# Fitting a nanobody to a CIP111-like protein

The binder covers a patch of strands and loops on a CIP111-like protein from Pentapetalae, where nonpolar side chains lie among charged ones. It is a 120-residue nanobody with three binding loops, CDR1 to CDR3, on a supporting framework. All structures and binding outcomes here come from computation, and none has been measured.

Target sequence, possibly a single domain: MASRASVELHTLIYFRNQPIDTEARIVKIRSNGFIVFVPKYGIEGPVYLTTRAEKGSGEWRVDEQQQKIIKMDNNSLSYSVLQAVRIHMEVVERQPNRPKLQLTLIT

Starting nanobody: QVQLQESGGGLVQAGGSLRLSCAASGSDFRILLVDWDRQAPGKQRELVATILSMDRTVYADSVKGRFTISRDNAKNTVYLQMNSLKPEDTAVYYCNAFVRQGLSPGQRYWGQGTQVTVSS

Predicted starting complex, target first:
Amino acid sequence: MASRASVELHTLIYFRNQPIDTEARIVKIRSNGFIVFVPKYGIEGPVYLTTRAEKGSGEWRVDEQQQKIIKMDNNSLSYSVLQAVRIHMEVVERQPNRPKLQLTLIT
Amino acid sequence: QVQLQESGGGLVQAGGSLRLSCAASGSDFRILLVDWDRQAPGKQRELVATILSMDRTVYADSVKGRFTISRDNAKNTVYLQMNSLKPEDTAVYYCNAFVRQGLSPGQRYWGQGTQVTVSS
Repeated sequence: MASRASVELHTLIYFRNQPIDTEARIVKIRSNGFIVFVPKYGIEGPVYLTTRAEKGSGEWRVDEQQQKIIKMDNNSLSYSVLQAVRIHMEVVERQPNRPKLQLTLIT
Repeated sequence: QVQLQESGGGLVQAGGSLRLSCAASGSDFRILLVDWDRQAPGKQRELVATILSMDRTVYADSVKGRFTISRDNAKNTVYLQMNSLKPEDTAVYYCNAFVRQGLSPGQRYWGQGTQVTVSS
């Protein structure tokens, strides 16, 4: 119990004021993006492909059998489980005293 | 300062099994992620299996249900159990790992590869 909360706090302190770009590995496809693992830091977290304004637009489809997410208007653009991607990591604090680590795709 | 050594390759008949090992040696380290890649003659290298911290495993479609990746933390060794082998599995198999020493960010280390040959 205390060890997980302690590790999470150390991660937020480490990356506060220290945003970075790094390699990540897609480990799970979701309907709105995917989960990545960041090998350099041992971090797992969500990456979203849709913005709030694009939510529900049907721009991406999930192929659960092949474990990929495919852009509907460009079938050559897809992301698959095991694929390496580059991501931007930064700590954001949308609410006071509630920092979060945010991972965003770099295209 | 960390070295990876693959072993367990060899010649096997189709339908057979092999177990590859990737042993890490060095001081004061922790394995964050291990990949097994393979490269067949004339083909691009492909990632076949990954094991992450917290023992999440991920497999390429071509090996799902036949290959199992696992690790033994006491021995700092990652295994690839390859069952129901096919001639198409013939390749040099490489292990590749992100390894952390102390509180520093992890660094990538590579093994030198082990040959797997599956005869029909």

Residues are numbered sequentially along each chain, without an antibody numbering scheme. Each step mutates the template, meaning the best design so far, and is compared with it.

## Step 1

Q: Binder L33 in CDR1 rests on target F37 and P39, while R56 in CDR2 touches target V27 and forms a salt bridge with E44. What do L33R and R56S do together?

A: They are predicted to diminish binding sharply, so the template stays. The model finds no reliable pose. Placing a charge against nonpolar rings and removing a salt bridge could both cost, but this step cannot separate them.

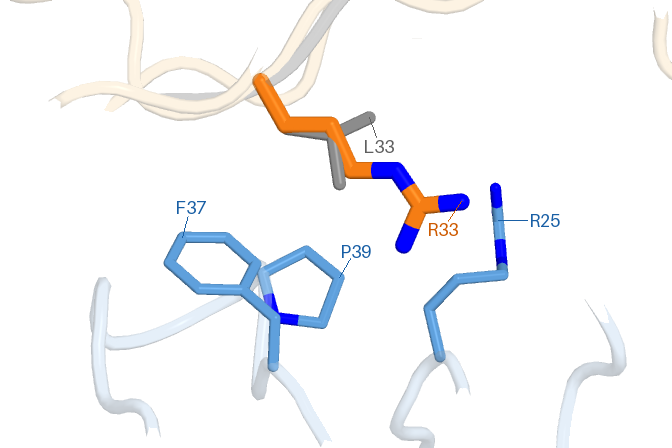
L33R near target R25, F37 and P39, overlaid on the earlier pose, with the old side chain gray, the new one orange and target residues blue. Throughout, dashed lines are the polar contacts of just the one model drawn; the text counts only contacts that most of the models share.

## Step 2

Q: Binder L52 in CDR2 lies against target V27 and F37. How does the shorter side chain of L52V fare?

A: It is predicted to boost binding and joins the template. V52 keeps only F37, and binder L47 loses contact with target R25. Valine may fit the space more comfortably, though these contacts do not explain the gain.

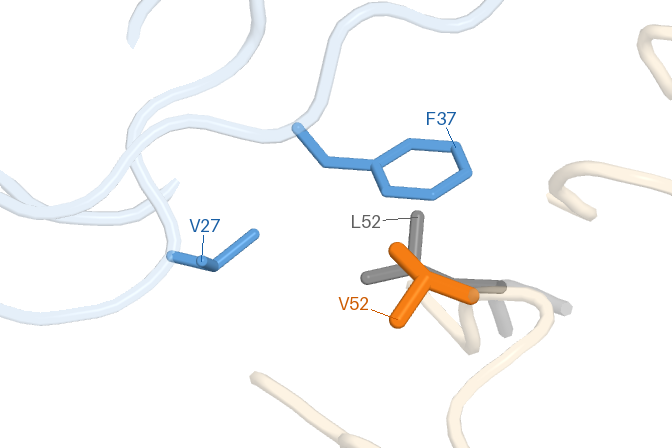
L52V beside target V27 and F37.

## Step 3

Q: In the binder's CDR3, F98 leans on target P39 and K40, and G106 makes a backbone-to-backbone hydrogen bond with K40. What follows from F98V with G106Y?

A: The variant is far less likely to bind, by the model, and is dropped. Its placement on the target is uncertain. Valine may cover too little surface, or tyrosine may crowd the close backbone approach.

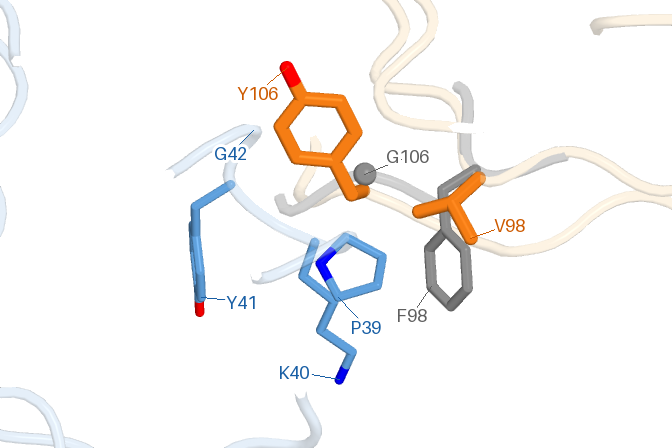
G106Y and F98V overlaid on the earlier pose, with target P39, K40, Y41 and G42.

## Step 4

Q: Binder L33 and F98 flank target P39, also touching F37 and K40 respectively. What about L33M with F98W?

A: The pair is predicted to be helpful, and both mutations carry forward. M33 keeps F37 and P39 and adds target R25. W98 keeps P39 and K40, which binder P105 now touches too. Flexible methionine and a broader ring may cover the patch more fully, but neither can be credited alone.

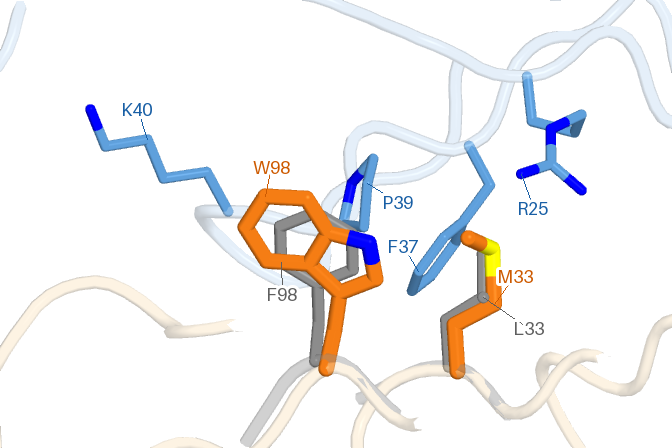
L33M and F98W with target R25, F37, P39 and K40.

## Step 5

Q: Binder D35 in CDR1 forms a salt bridge with target R25. What is the effect of D35Y?

A: It is predicted to be very harmful and is discarded. Y35 only grazes R25, and the hydrogen bond from binder T50 to that arginine disappears. The bulky ring probably disrupts a compact polar pairing.

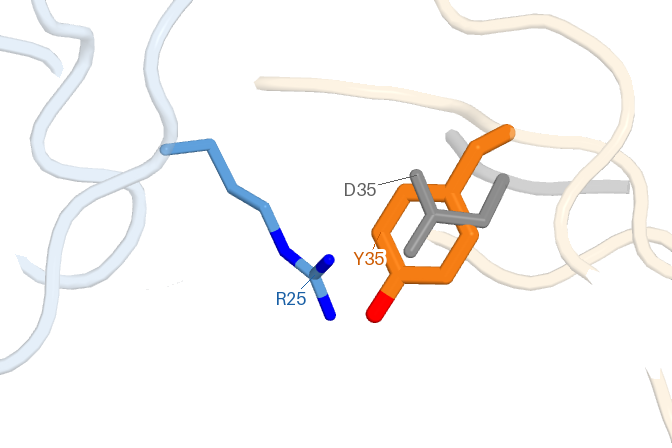
D35Y beside target R25.

## Step 6

Q: Binder L32 in CDR1 contacts target G42. What happens when L32I moves the side chain's branch point?

A: The model makes this variant less likely to bind, and the template stands. I32 meets F37 and P39 instead. Binder R108 gains a salt bridge with target E23, while binder V58 loses target V27. Branching nearer the backbone may shift the fit unfavorably despite the new contacts.

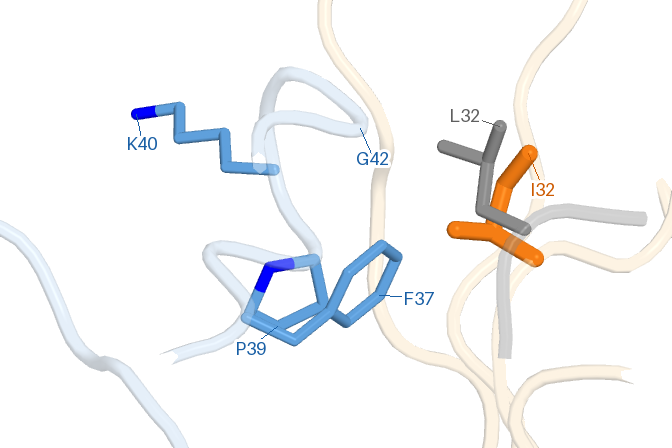
L32I with target F37, P39, K40 and G42.

## Step 7

Q: Binder R56 touches target V27 and pairs with E44, but also lies near the positive K28. What does R56S do alone?

A: It is predicted to diminish binding and is not kept. S56 makes no lasting target contact. Losing both the packing and the salt bridge apparently outweighs any relief from charge repulsion.

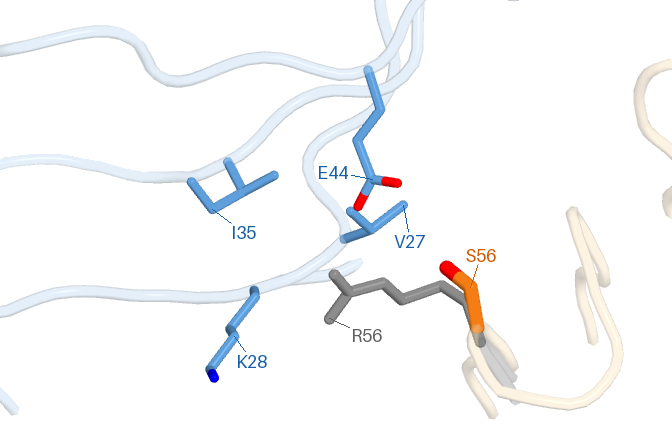
R56S with target V27, K28, I35 and E44.

## Step 8

Q: Binder W98 sits against target P39 and K40. How does an acidic side chain, W98E, compare?

A: It is predicted to be harmless but no better, so W98 stays. E98 touches both residues and forms a salt bridge with K40. Binder M54 gains contact with target E44 and G106 gains a backbone hydrogen bond to K40, while P105 loses K40. Charge pairing may offset the lost ring surface.

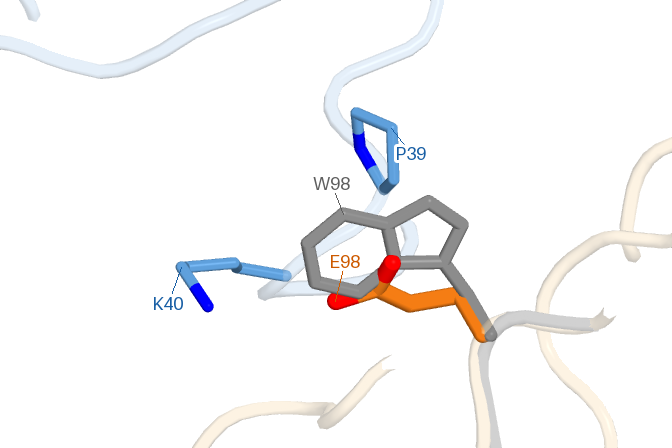
W98E beside target P39 and K40.

## Step 9

Q: D35N removes the charge from the binder's salt bridge with target R25. What results?

A: Predicted binding is about the same, and the template keeps D35. N35 hydrogen-bonds to R25. Given the tyrosine result, a compact polar partner seems to matter more here than a full negative charge.

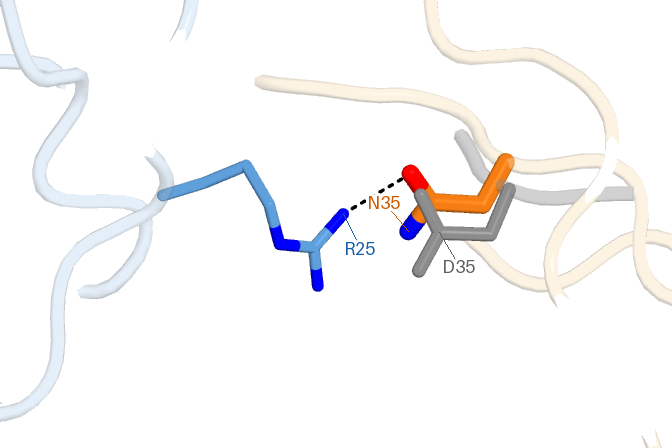
D35N beside target R25.

## Step 10

Q: Binder M54 in CDR2 has no consistent target contact in the template. What comes of M54S?

A: The variant is more likely to bind, by the model, and becomes the template. S54 hydrogen-bonds to target E44. Its small hydroxyl-bearing side chain probably suits the neighboring carboxylate better than a long nonpolar one.

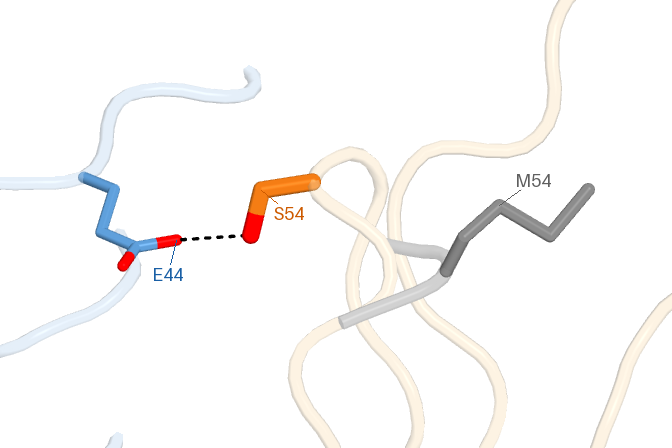
M54S beside target E44, with the old binder overlaid on the new pose.

## Step 11

Q: Binder V58 in CDR2 touches target V27, V81 and L82. What does trimming it with V58A do?

A: The mutation is predicted to be harmless, without a gain, so V58 remains. A58 touches only L82, suggesting that full coverage of this nonpolar cluster is not essential.

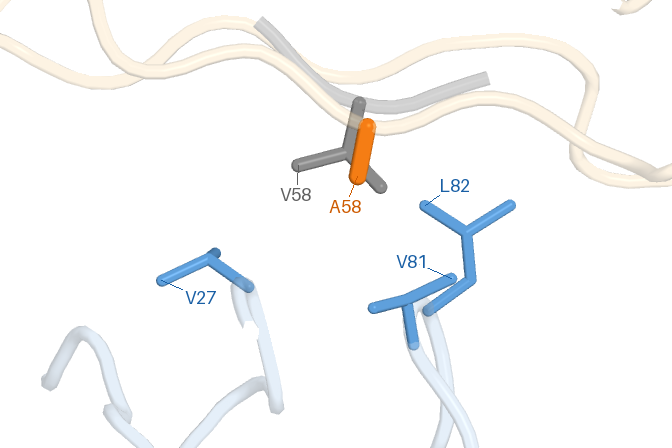
V58A with target V27, V81 and L82.

## Step 12

Q: Binder V34 in CDR1 makes no regular contact with the target. How does V34T fare?

A: The model sees little change in binding, and the template is retained. T34 also stays clear of the target, though binder L47 regains target R25. Threonine resembles valine in shape, which may explain the tolerance.

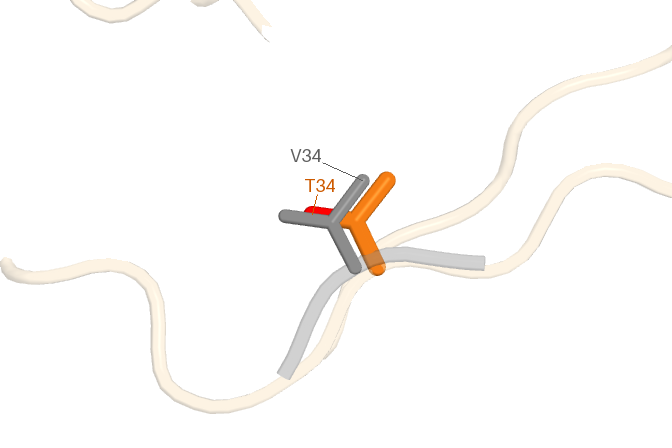
V34T, with no target residue close enough to draw.

## Step 13

Q: Binder R56 now touches target V27 and the like-charged K28, and still pairs with E44. What about R56T?

A: It is predicted to be neutral and is not adopted. T56 loses the salt bridge but keeps V27. Its methyl group may preserve packing that serine lost. Binder S54 also supplies E44 with a partner in this template, so the two steps are not directly comparable.

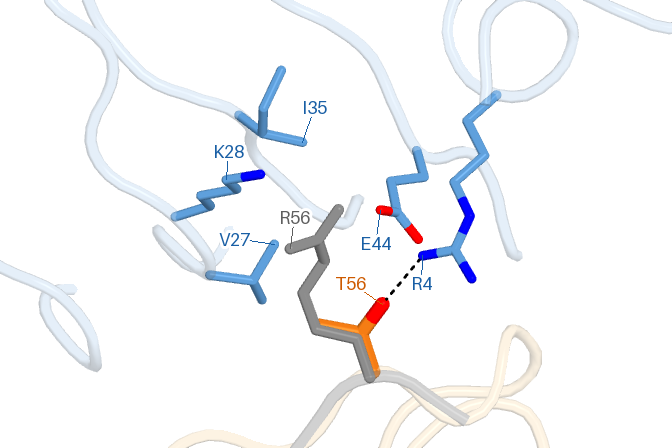
R56T with target R4, V27, K28, I35 and E44.

## Step 14

Q: Binder S104 in CDR3 has no stable target contact. What does adding a charge with S104R do?

A: The variant is about as likely to bind, by the model, and S104 stays. R104 finds no steady partner either, so its charge probably contributes little.

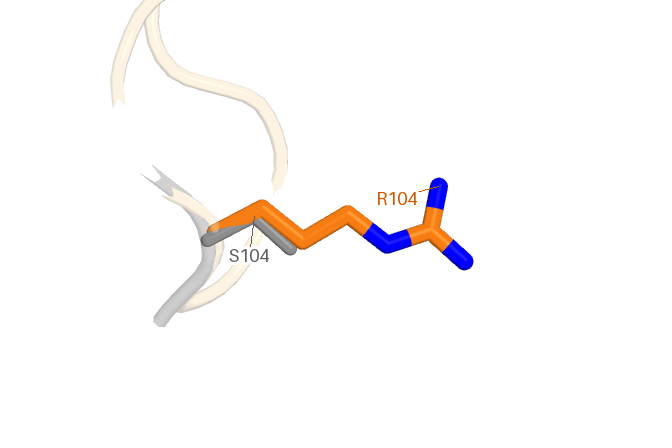
S104R, with no target residue near enough to show.

## Step 15

Q: Binder S53 in CDR2 just brushes target F37 and G42. What follows from the larger, nonpolar S53I?

A: Predicted binding hardly moves, leaving the template unchanged. I53 settles against F37, but binder residues 33 and 52 already touch that ring, so another contact may add little.

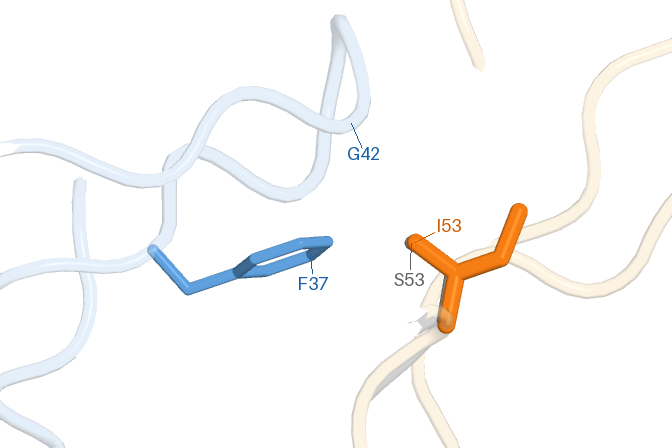
S53I beside target F37 and G42.

## Step 16

Q: W98Y changes the binder ring lying on target P39 and K40. How does it compare?

A: The swap is predicted to be harmless, with no advantage, and W98 is kept. Y98 touches the same two residues, so either ring appears to cover them adequately.

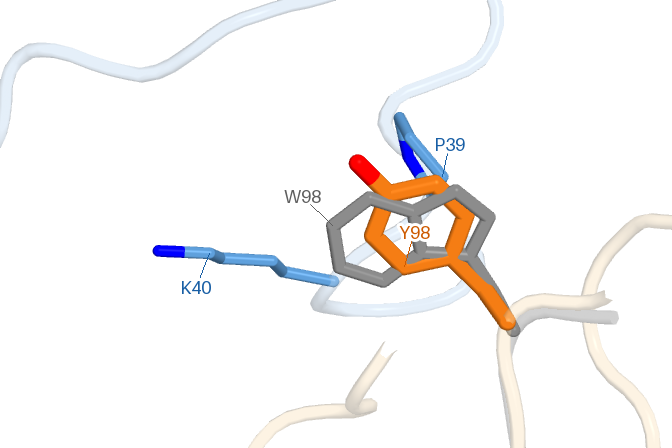
W98Y beside target P39 and K40.

## Step 17

Q: Binder V58 contacts target V27, V81 and L82, and G106 bonds to the backbone of target K40. What do V58A and G106A do together?

A: They leave predicted binding about level, and neither is carried forward. A58 touches V81 and L82. A106 keeps the backbone hydrogen bond and also rests against K40, suggesting there is room for a methyl group.

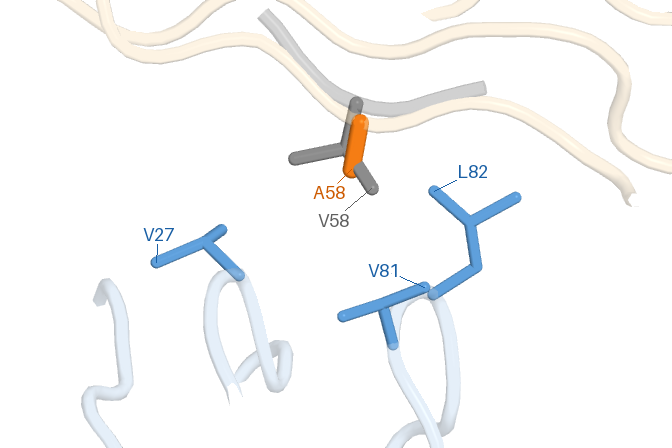
V58A near target V27, V81 and L82.

## The resulting design

The best design carries L33M, L52V, M54S and F98W. It has a confidently modelled interface and is predicted to be far more likely to bind than the starting nanobody.

Final sequence: QVQLQESGGGLVQAGGSLRLSCAASGSDFRILMVDWDRQAPGKQRELVATIVSSDRTVYADSVKGRFTISRDNAKNTVYLQMNSLKPEDTAVYYCNAWVRQGLSPGQRYWGQGTQVTVSS

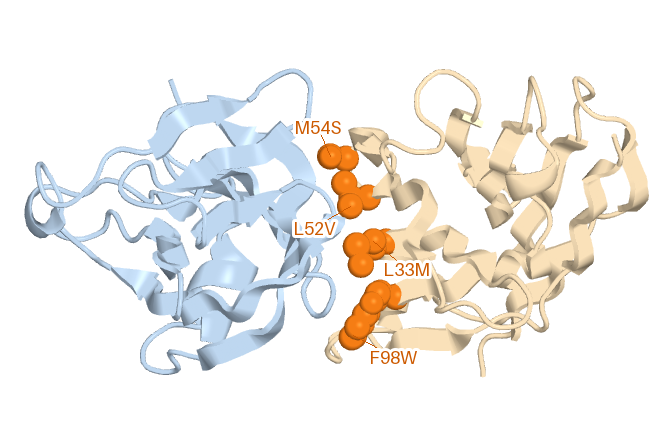
The whole final complex, with the target pale blue, the binder pale orange and side chains that differ from the start as orange spheres.

## What this target wants from a binder

The predictions favor nonpolar coverage of target F37 and P39, supplied by binder L32, M33, V52 and W98. Position 98 also lies against target K40 and accepts tryptophan, tyrosine or glutamate. Glycine at binder 106 bonds to the K40 backbone, as does alanine in the one pairing tried.

At the charged sites, the model favors compact polar partners: aspartate or asparagine at binder 35, alongside T50, for target R25, and serine at binder 54 for target E44. Binder 56 does best with a side chain that reaches target V27, either arginine or, with S54 present, threonine. Valine or alanine suffices at binder 58, by target L82.

The predictions argue against tyrosine at binder 35, isoleucine at 32 and serine at 56. They also strongly disfavor L33R with R56S and F98V with G106Y, although the share of each mutation in those losses is unresolved.